Student: A tyrosine sits on a helix in the middle of this site, on a SAM domain-containing protein from Glomeraceae. The binder is a nanobody, and numbering runs sequentially along each chain.

The target sequence is: MSEIIHYDTEELISYLRVHDDLQQLIEEDFDIIRKERITGRSFLKLTEEKLRSYGMKGGPASDLADFVESLREKLGINSR

The starting nanobody is: QVQLVESGGGLVQAGGSLRLSCAASGFTSSIRALHWYRQAPGKEREWVAAIRTKDGATHYADSVKGRFTISRDNAKNTVYLQMNSLKPEDTAVYYCNVFEQLSLLVANFYWGQGTQVTVSA

In silico complex, binder last:
């Protein structure tokens, strides 16, 4: 049993792959997450700007950033 | 209580085929995805293929596209990897992985013990 904050990179990608809000993402987008070695902990700190700086296209980057914000709200960590 | 039983590995010549199976049981919540991973000697474990249970959508690593097929038997809760046109670089221990989601924020990831695939030149 593992909360998202403890996911390694492949666990995180598996989680993202099944999420309905992220169905538009393709394996190219997940390969960026893998290349940057993003884990569940670092995922929760991502911004659209960081994702774009890694080479992700604007659409997927915006969608992932929105998803991160929604998770932070549910986890009670919406401080900036 | 949770059991993942892999089978189907073995020694095969390049150009040959193998079919791997993974029987999954003992889960109390929704299985959302089933995966195959592999690990070659001296390398990190790499993702090979995934199948979503909701709609049966399949995903593949570039290195296996067109050669490998992941499929599922919903009645038996079994996942398969049909491996065709095998190459020596496919030699690895192949692992079944099950993603069980408990809630939006909590999941379990289960690993089988692996099955050896050896592809000789």
């Amino acid at each position: 049993m593992s909360e998202i904050i403890h996911y390694d990179t492949e666990e995180l990608i598996s989680y993202l792959r099944v999420h309905d809000d992220l169905q538009q993402l393709i394996e190219e987008d997940f390969d960026i997450i893998r290349k940057e070695r993003i884990t569940g902990r670092s995922f929760l700190k991502l911004t659209e700007e960081k994702l774009r700086s890694y080479g992700m296209k604007g659409g997927p980057a915006s969608d992932l950033a929105d998803f991160v914000e929604s998770l932070r709200e549910k986890l009670g960590i919406n401080s900036r | 209580q949770v059991q993942l039983v892999e089978s189907g590995g073995g020694l095969v010549q390049a150009g040959g085929s193998l079919r791997l199976s993974c029987a999954a049981s003992g889960f109390t919540s929704s299985i959302r995805a089933l995966h195959w991973y592999r690990q070659a000697p001296g390398k990190e474990r790499e993702w090979v293929a995934a199948i979503r249970t909701k709609d049966g959508a399949t995903h593949y690593a570039d290195s296996v596209k067109g050669r490998f097929t992941i499929s599922r038997d919903n009645a038996k809760n079994t996942v398969y990897l049909q491996m065709n046109s095998l190459k020596p670089e496919d030699t690895a221990v192949y692992y079944c992985n099950v993603f069980e989601q408990l809630s939006l924020l909590v999941a379990n990831f289960y690993w089988g013990q692996g099955t050896q695939v050896t592809v000789s030149a």

How do they meet?

Tutor: Every structure and outcome here is a prediction, with no binding measurements behind it. Your tyrosine is the target's Tyr15. The binder's CDR3 loop covers it and reaches the target's N-terminus and last helix. CDR1 meets target Ser14 and Val18, while CDR2 faces the target's charged Arg17, Asp20 and Glu27.

Student: With that design as the current lead, what does F99Y+L104R+F109W do in CDR3?

Tutor: Computed binding drops sharply, and no reliable pose emerges. In the lead, Phe99 rests on target Tyr15 and Val18, Leu104 on target His19, Leu71 and Lys74, and Phe109 on target Tyr7 and Glu11. Arginine may fit poorly beside that lysine, but the three edits cannot be separated.

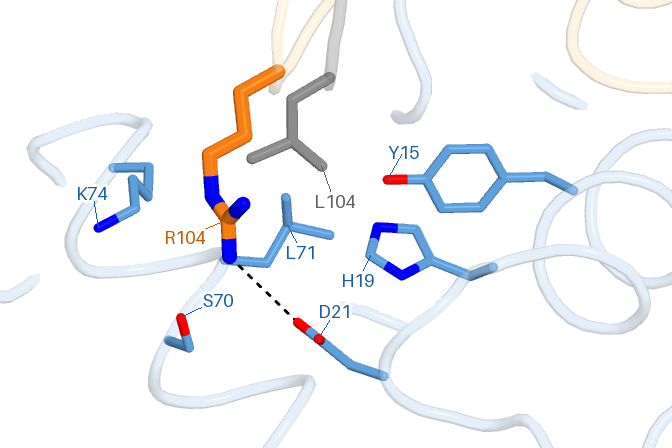
L104R is shown near target Tyr15, Leu71 and Lys74, with the old side chain gray, the new one orange and target residues blue. Throughout, dashed lines are the polar contacts of just the one model drawn; the discussion ignores those that don't recur across predictions.

Student: What about A107K, in the same loop?

Tutor: It underperforms badly in silico. The backbone of binder Ala107 hydrogen-bonds to target Ser2 and Tyr7, whereas the lysine variant has no trustworthy placement. A backbone held that close may leave little room for a long, charged side chain.

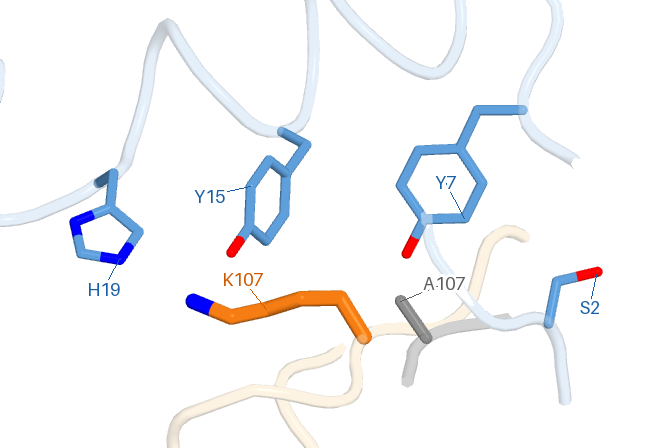
A107K is shown with target Ser2, Tyr7 and Tyr15.

Student: How does A57R+Q101L+F109W fare?

Tutor: Computed binding goes up greatly, making this the current lead. In CDR2, Ala57 has no lasting contact, but Arg57 reaches the backbone of target Gln23 and Leu25 with hydrogen bonds. In CDR3, Leu101 packs against target Tyr15, which glutamine only grazes. Trp109 keeps the packing on target Tyr7 and Glu11 and adds a hydrogen bond to Ser14. Binder Arg52 also gains a salt bridge to target Asp20, though some packing is lost elsewhere. The credit belongs to the set.

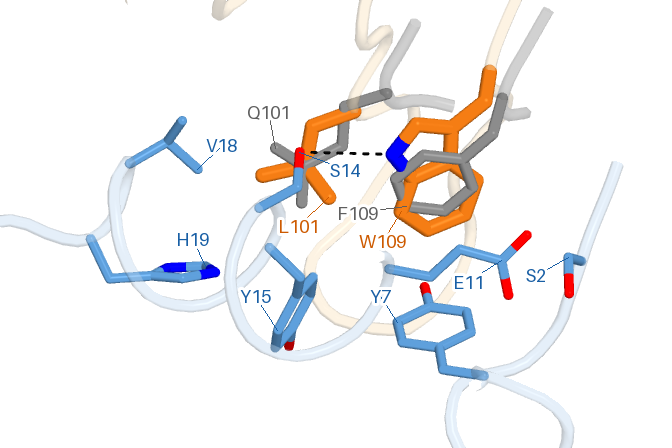
F109W and Q101L are shown with target Tyr7, Glu11, Ser14 and Tyr15.

Student: What happens with R52Q in CDR2?

Tutor: It underperforms the new lead in silico. Glutamine keeps the hydrogen bond to the backbone of target Arg17, but being neutral, it loses the salt bridge to Asp20. That suggests the charge matters.

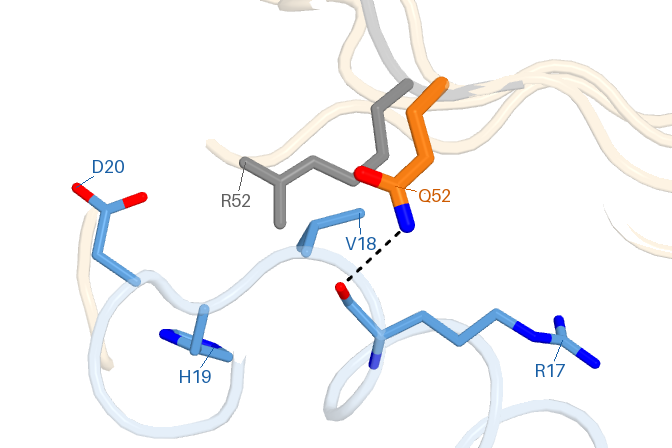
R52Q is shown with target Arg17 and Asp20.

Student: And R52N?

Tutor: Computed binding goes down again. The shorter asparagine only brushes target Arg17 and Val18, making neither the backbone hydrogen bond nor the salt bridge.

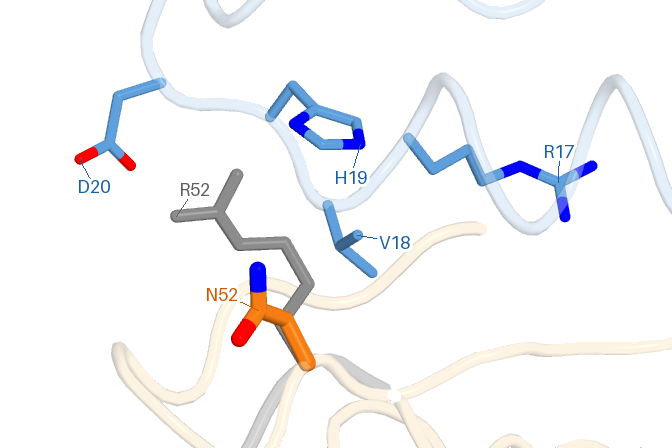
R52N is shown with target Arg17, Val18 and Asp20.

Student: The next round spans CDR1 and CDR3 with R32I+L105Y+W109S. What follows?

Tutor: A large fall in computed binding, with a shifted pose. Binder position 32 moves from target Val18 to Tyr15, and position 105 leaves target Leu75 for a patch including His19, Phe67 and Leu71. Binder Ser109 bonds to target Ser2 and Glu11 but lacks tryptophan's bond to Ser14. The new contacts apparently do not make up for the old arrangement, though no single edit can be blamed.

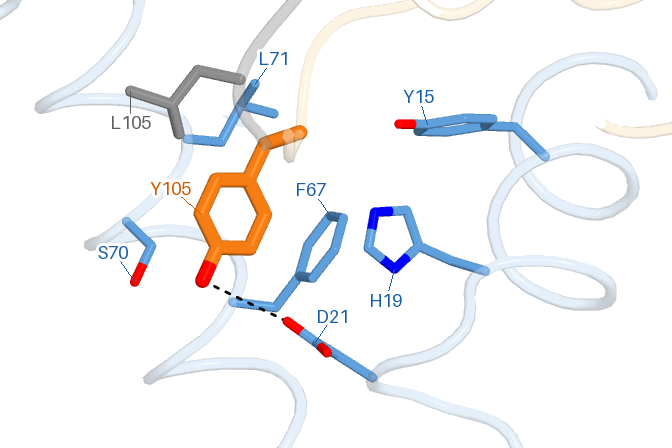
L105Y is shown near target His19, Phe67 and Leu71, with the old binder laid onto the new pose.

Student: What does H59R do in CDR2?

Tutor: It underperforms in silico. Binder His59 lies against target Arg17 and Glu27 and hydrogen-bonds to the latter. Arginine forms a salt bridge with that glutamate, but also brings positive charge close to target Arg17. Repulsion, along with lost hydrogen bonds to target Ser14, may outweigh the gain.

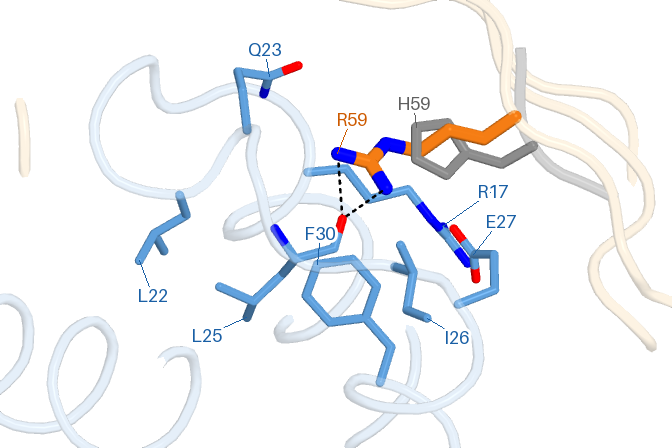
H59R is shown with target Arg17, Leu25 and Glu27.

Student: How about R52F?

Tutor: Computed binding goes down steeply. The ring packs against target Arg17 and Val18 but cannot supply arginine's hydrogen bond or salt bridge. Like glutamine and asparagine, it gives up the pairing with target Asp20, which plausibly contributes to each loss.

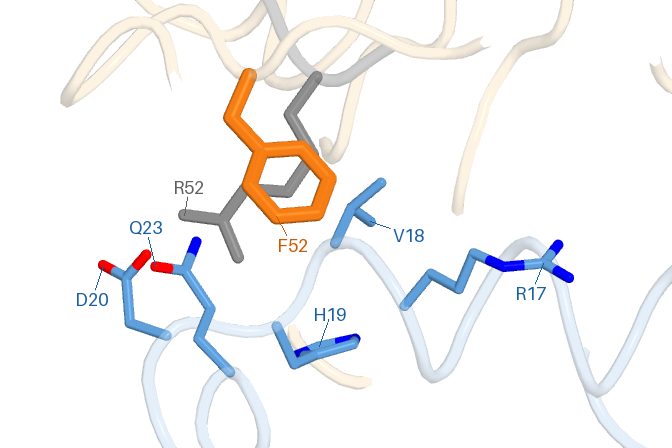
R52F is shown with target Arg17, Val18 and Asp20.

Student: Back in CDR3, what comes of F99N?

Tutor: It underperforms by a wide margin in silico, with no dependable pose. Binder Phe99 covers target Tyr15 and Val18, and a small polar amide is probably a poor partner for that hydrophobic surface.

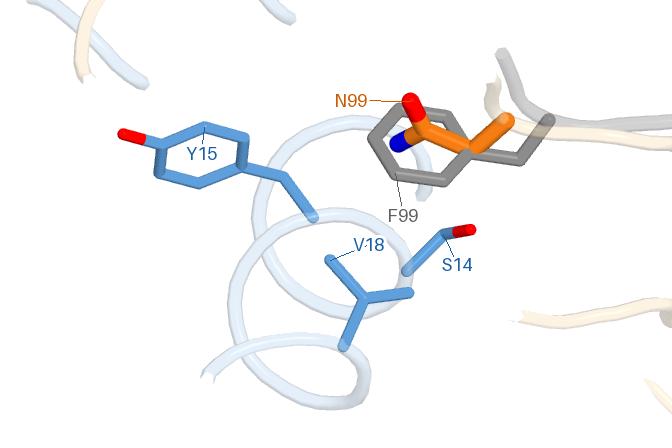
F99N is shown with target Ser14, Tyr15 and Val18.

Student: And R32H+F99W+L105I?

Tutor: Computed binding goes down. Binder His32 still touches target Val18, and Ile105 keeps target Leu75 while adding Lys74 and a backbone bond to Ile4. The bulkier Trp99 leaves target Val18 and spreads toward Tyr7, Glu11 and Ser14, while binder His35 and Trp109 lose their bonds to that serine. Crowding is possible, but the edits are not tested apart.

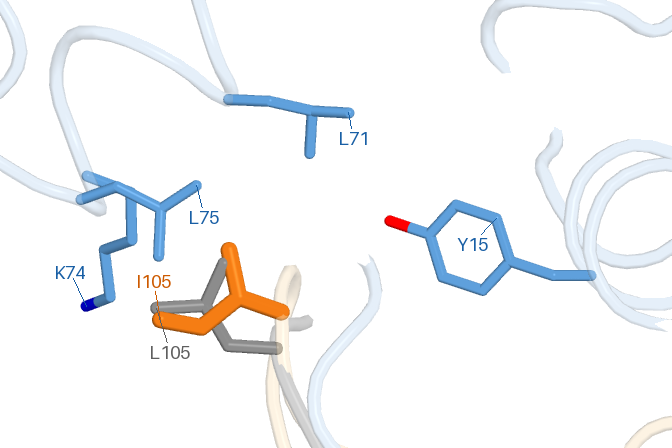
L105I is shown with target Leu71, Lys74 and Leu75.

Student: What does A107S give?

Tutor: It outperforms in silico and becomes the current lead. Serine keeps alanine's backbone pairing with target Ser2 and hydrogen-bonds to target Tyr7 through both backbone and hydroxyl. Binder Leu105 also regains a backbone bond to target Ile4. Unlike lysine, serine seems small enough to fit while offering a useful polar group.

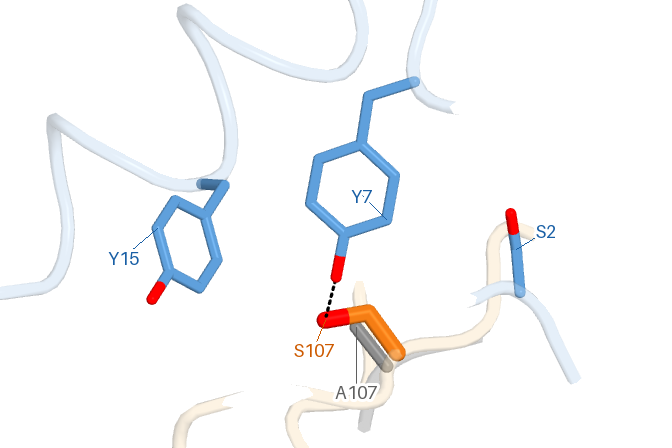
A107S is shown with target Ser2, Tyr7 and Tyr15.

Student: What about R32L in CDR1?

Tutor: Computed binding goes down. Both arginine and leucine rest against target Val18, so the contacts do not explain the difference.

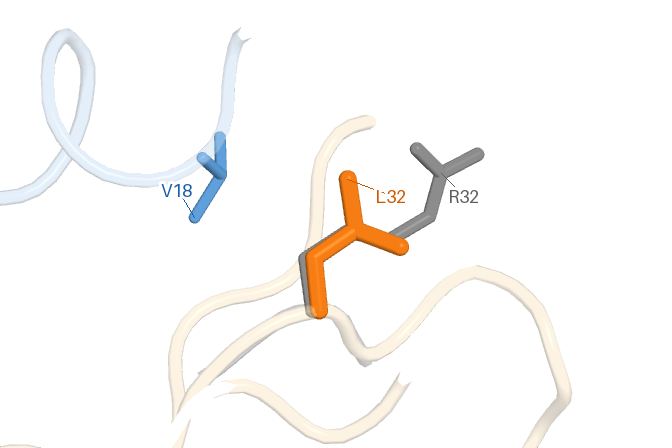
R32L is shown with target Val18.

Student: W109F restores the starting residue. How does it compare?

Tutor: It underperforms the current lead in silico. Phenylalanine touches target Glu11 and Ser14, but loses the packing on Tyr7 and has no ring NH to donate to the serine. Binder Ser107 also loses its backbone bond to target Tyr7. This round isolates position 109 and supports a contribution from tryptophan itself.

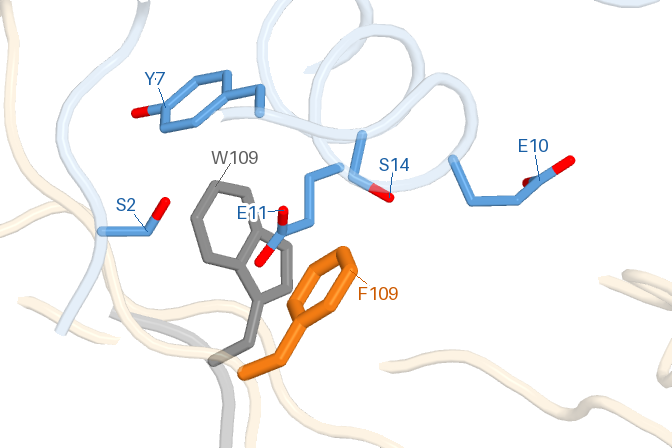
W109F is shown with target Tyr7, Glu11 and Ser14.

Student: What is the result of L101N+L104I+V106A, all in CDR3?

Tutor: Computed binding falls heavily, and no convincing complex is predicted. In the lead, Leu101 meets target Tyr15, Leu104 meets target Leu71 and Lys74, and Val106 meets target Met1. Changing polarity, branching and size together may disrupt this hydrophobic packing, with each edit's share unknown.

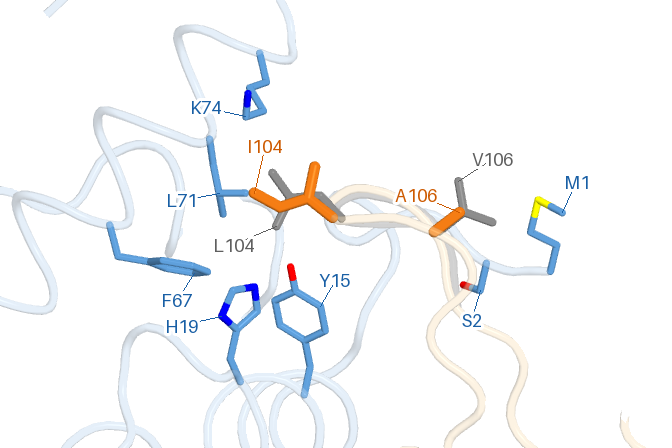
L104I and V106A are shown with target Met1, Tyr15, Leu71 and Lys74.

Student: And A33T+L101W+L104I?

Tutor: This also underperforms severely in silico, without a reliable pose. It enlarges CDR1's Ala33, which only skims target Val18, and binder Leu101, which lies on target Tyr15. It shares L104I with the previous round, so branching near the backbone is a suspect, though that edit never appears alone.

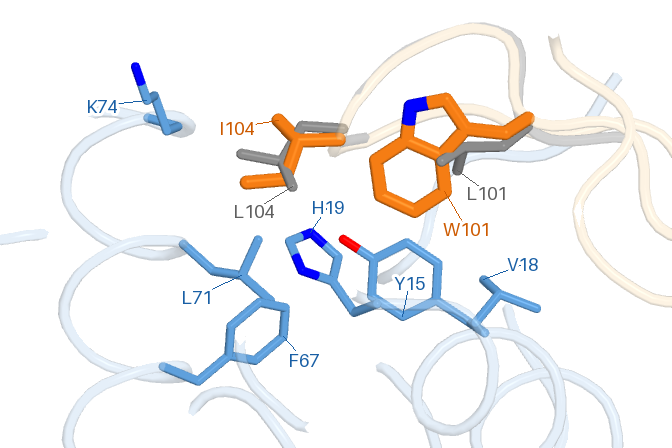
L104I and L101W are shown with target Tyr15, Val18, Leu71 and Lys74.

Student: How does F99L do?

Tutor: Computed binding goes up, and this becomes the current lead. Leucine keeps the contact with target Val18 and gives up the one with Tyr15, so contacts alone do not explain the gain. Considering asparagine's result too, I infer that this position suits a hydrophobic side chain of moderate size.

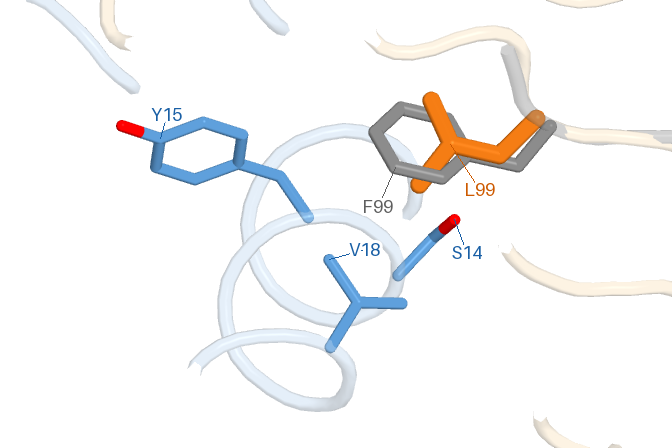
F99L is shown with target Ser14, Tyr15 and Val18.

Student: What happens with A33N in CDR1?

Tutor: It underperforms greatly in silico. Asparagine presses on target Val18, which alanine hardly reaches. Meanwhile binder His35 loses its bond to target Ser14, and binder Arg52 its bond to the backbone of target Arg17. The extra bulk may push these neighbors out of position.

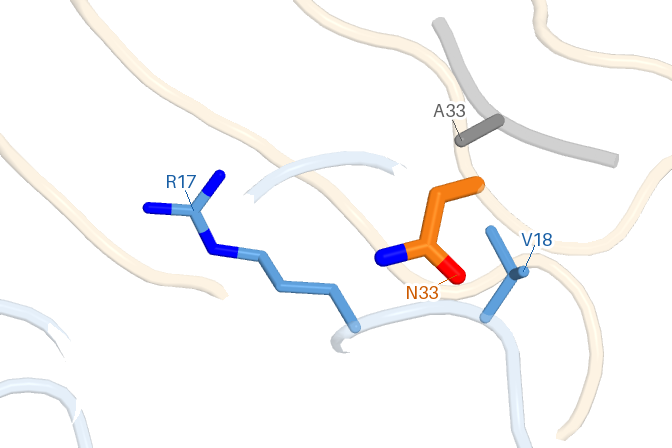
A33N is shown with target Arg17 and Val18.

Student: What does H35L+H59W+S107M do, with an edit in each CDR?

Tutor: Computed binding goes far down. Each position loses hydrogen bonding: Leu35 to target Ser14, Trp59 to target Glu27, and Met107 to target Tyr7. Methionine adds packing on target Glu11 and Tyr15, but greasier contacts seem not to replace the polar ones. The individual costs remain unresolved.

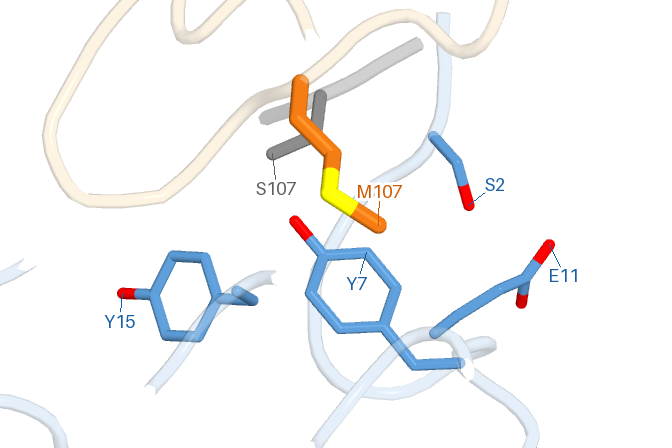
S107M is shown with target Ser2, Tyr7, Glu11 and Tyr15.

Student: Which design is best overall?

Tutor: The one carrying A57R+F99L+Q101L+A107S+F109W. It far outperforms the start in silico, and its interface is predicted with confidence.

Its sequence is: QVQLVESGGGLVQAGGSLRLSCAASGFTSSIRALHWYRQAPGKEREWVAAIRTKDGRTHYADSVKGRFTISRDNAKNTVYLQMNSLKPEDTAVYYCNVLELLSLLVSNWYWGQGTQVTVSA

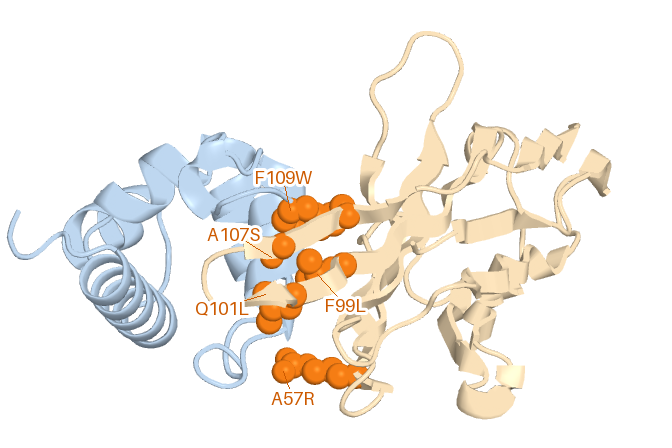
The final complex is shown with the target pale blue, the binder pale orange and side chains that differ from the start as orange spheres.

Student: So what does this target want from a binder?

Tutor: The predictions favor hydrophobic packing around target Tyr15 and Val18, bordered by well-placed polar contacts. Single edits give the clearest evidence. On the binder, they favor arginine at 52 for target Asp20, leucine at 99 for target Val18, a small hydroxyl at 107 for target Tyr7, and tryptophan at 109 for target Tyr7 and Ser14. They also favor keeping binder Arg32, a small Ala33, and His59 opposite target Arg17 and Glu27.

Support is less direct for binder His35 bonding to target Ser14, Arg57 reaching the target backbone, Leu101 covering target Tyr15, and Leu104 and Leu105 lying along the target's last helix, because those positions change only in combinations.

The predictions disfavor removing the charge at binder position 52, putting arginine at 59 or lysine at 107, and placing asparagine at 33 or 99. Above all, they tend to disfavor extra packing that comes at the cost of existing hydrogen bonds or the salt bridge to target Asp20.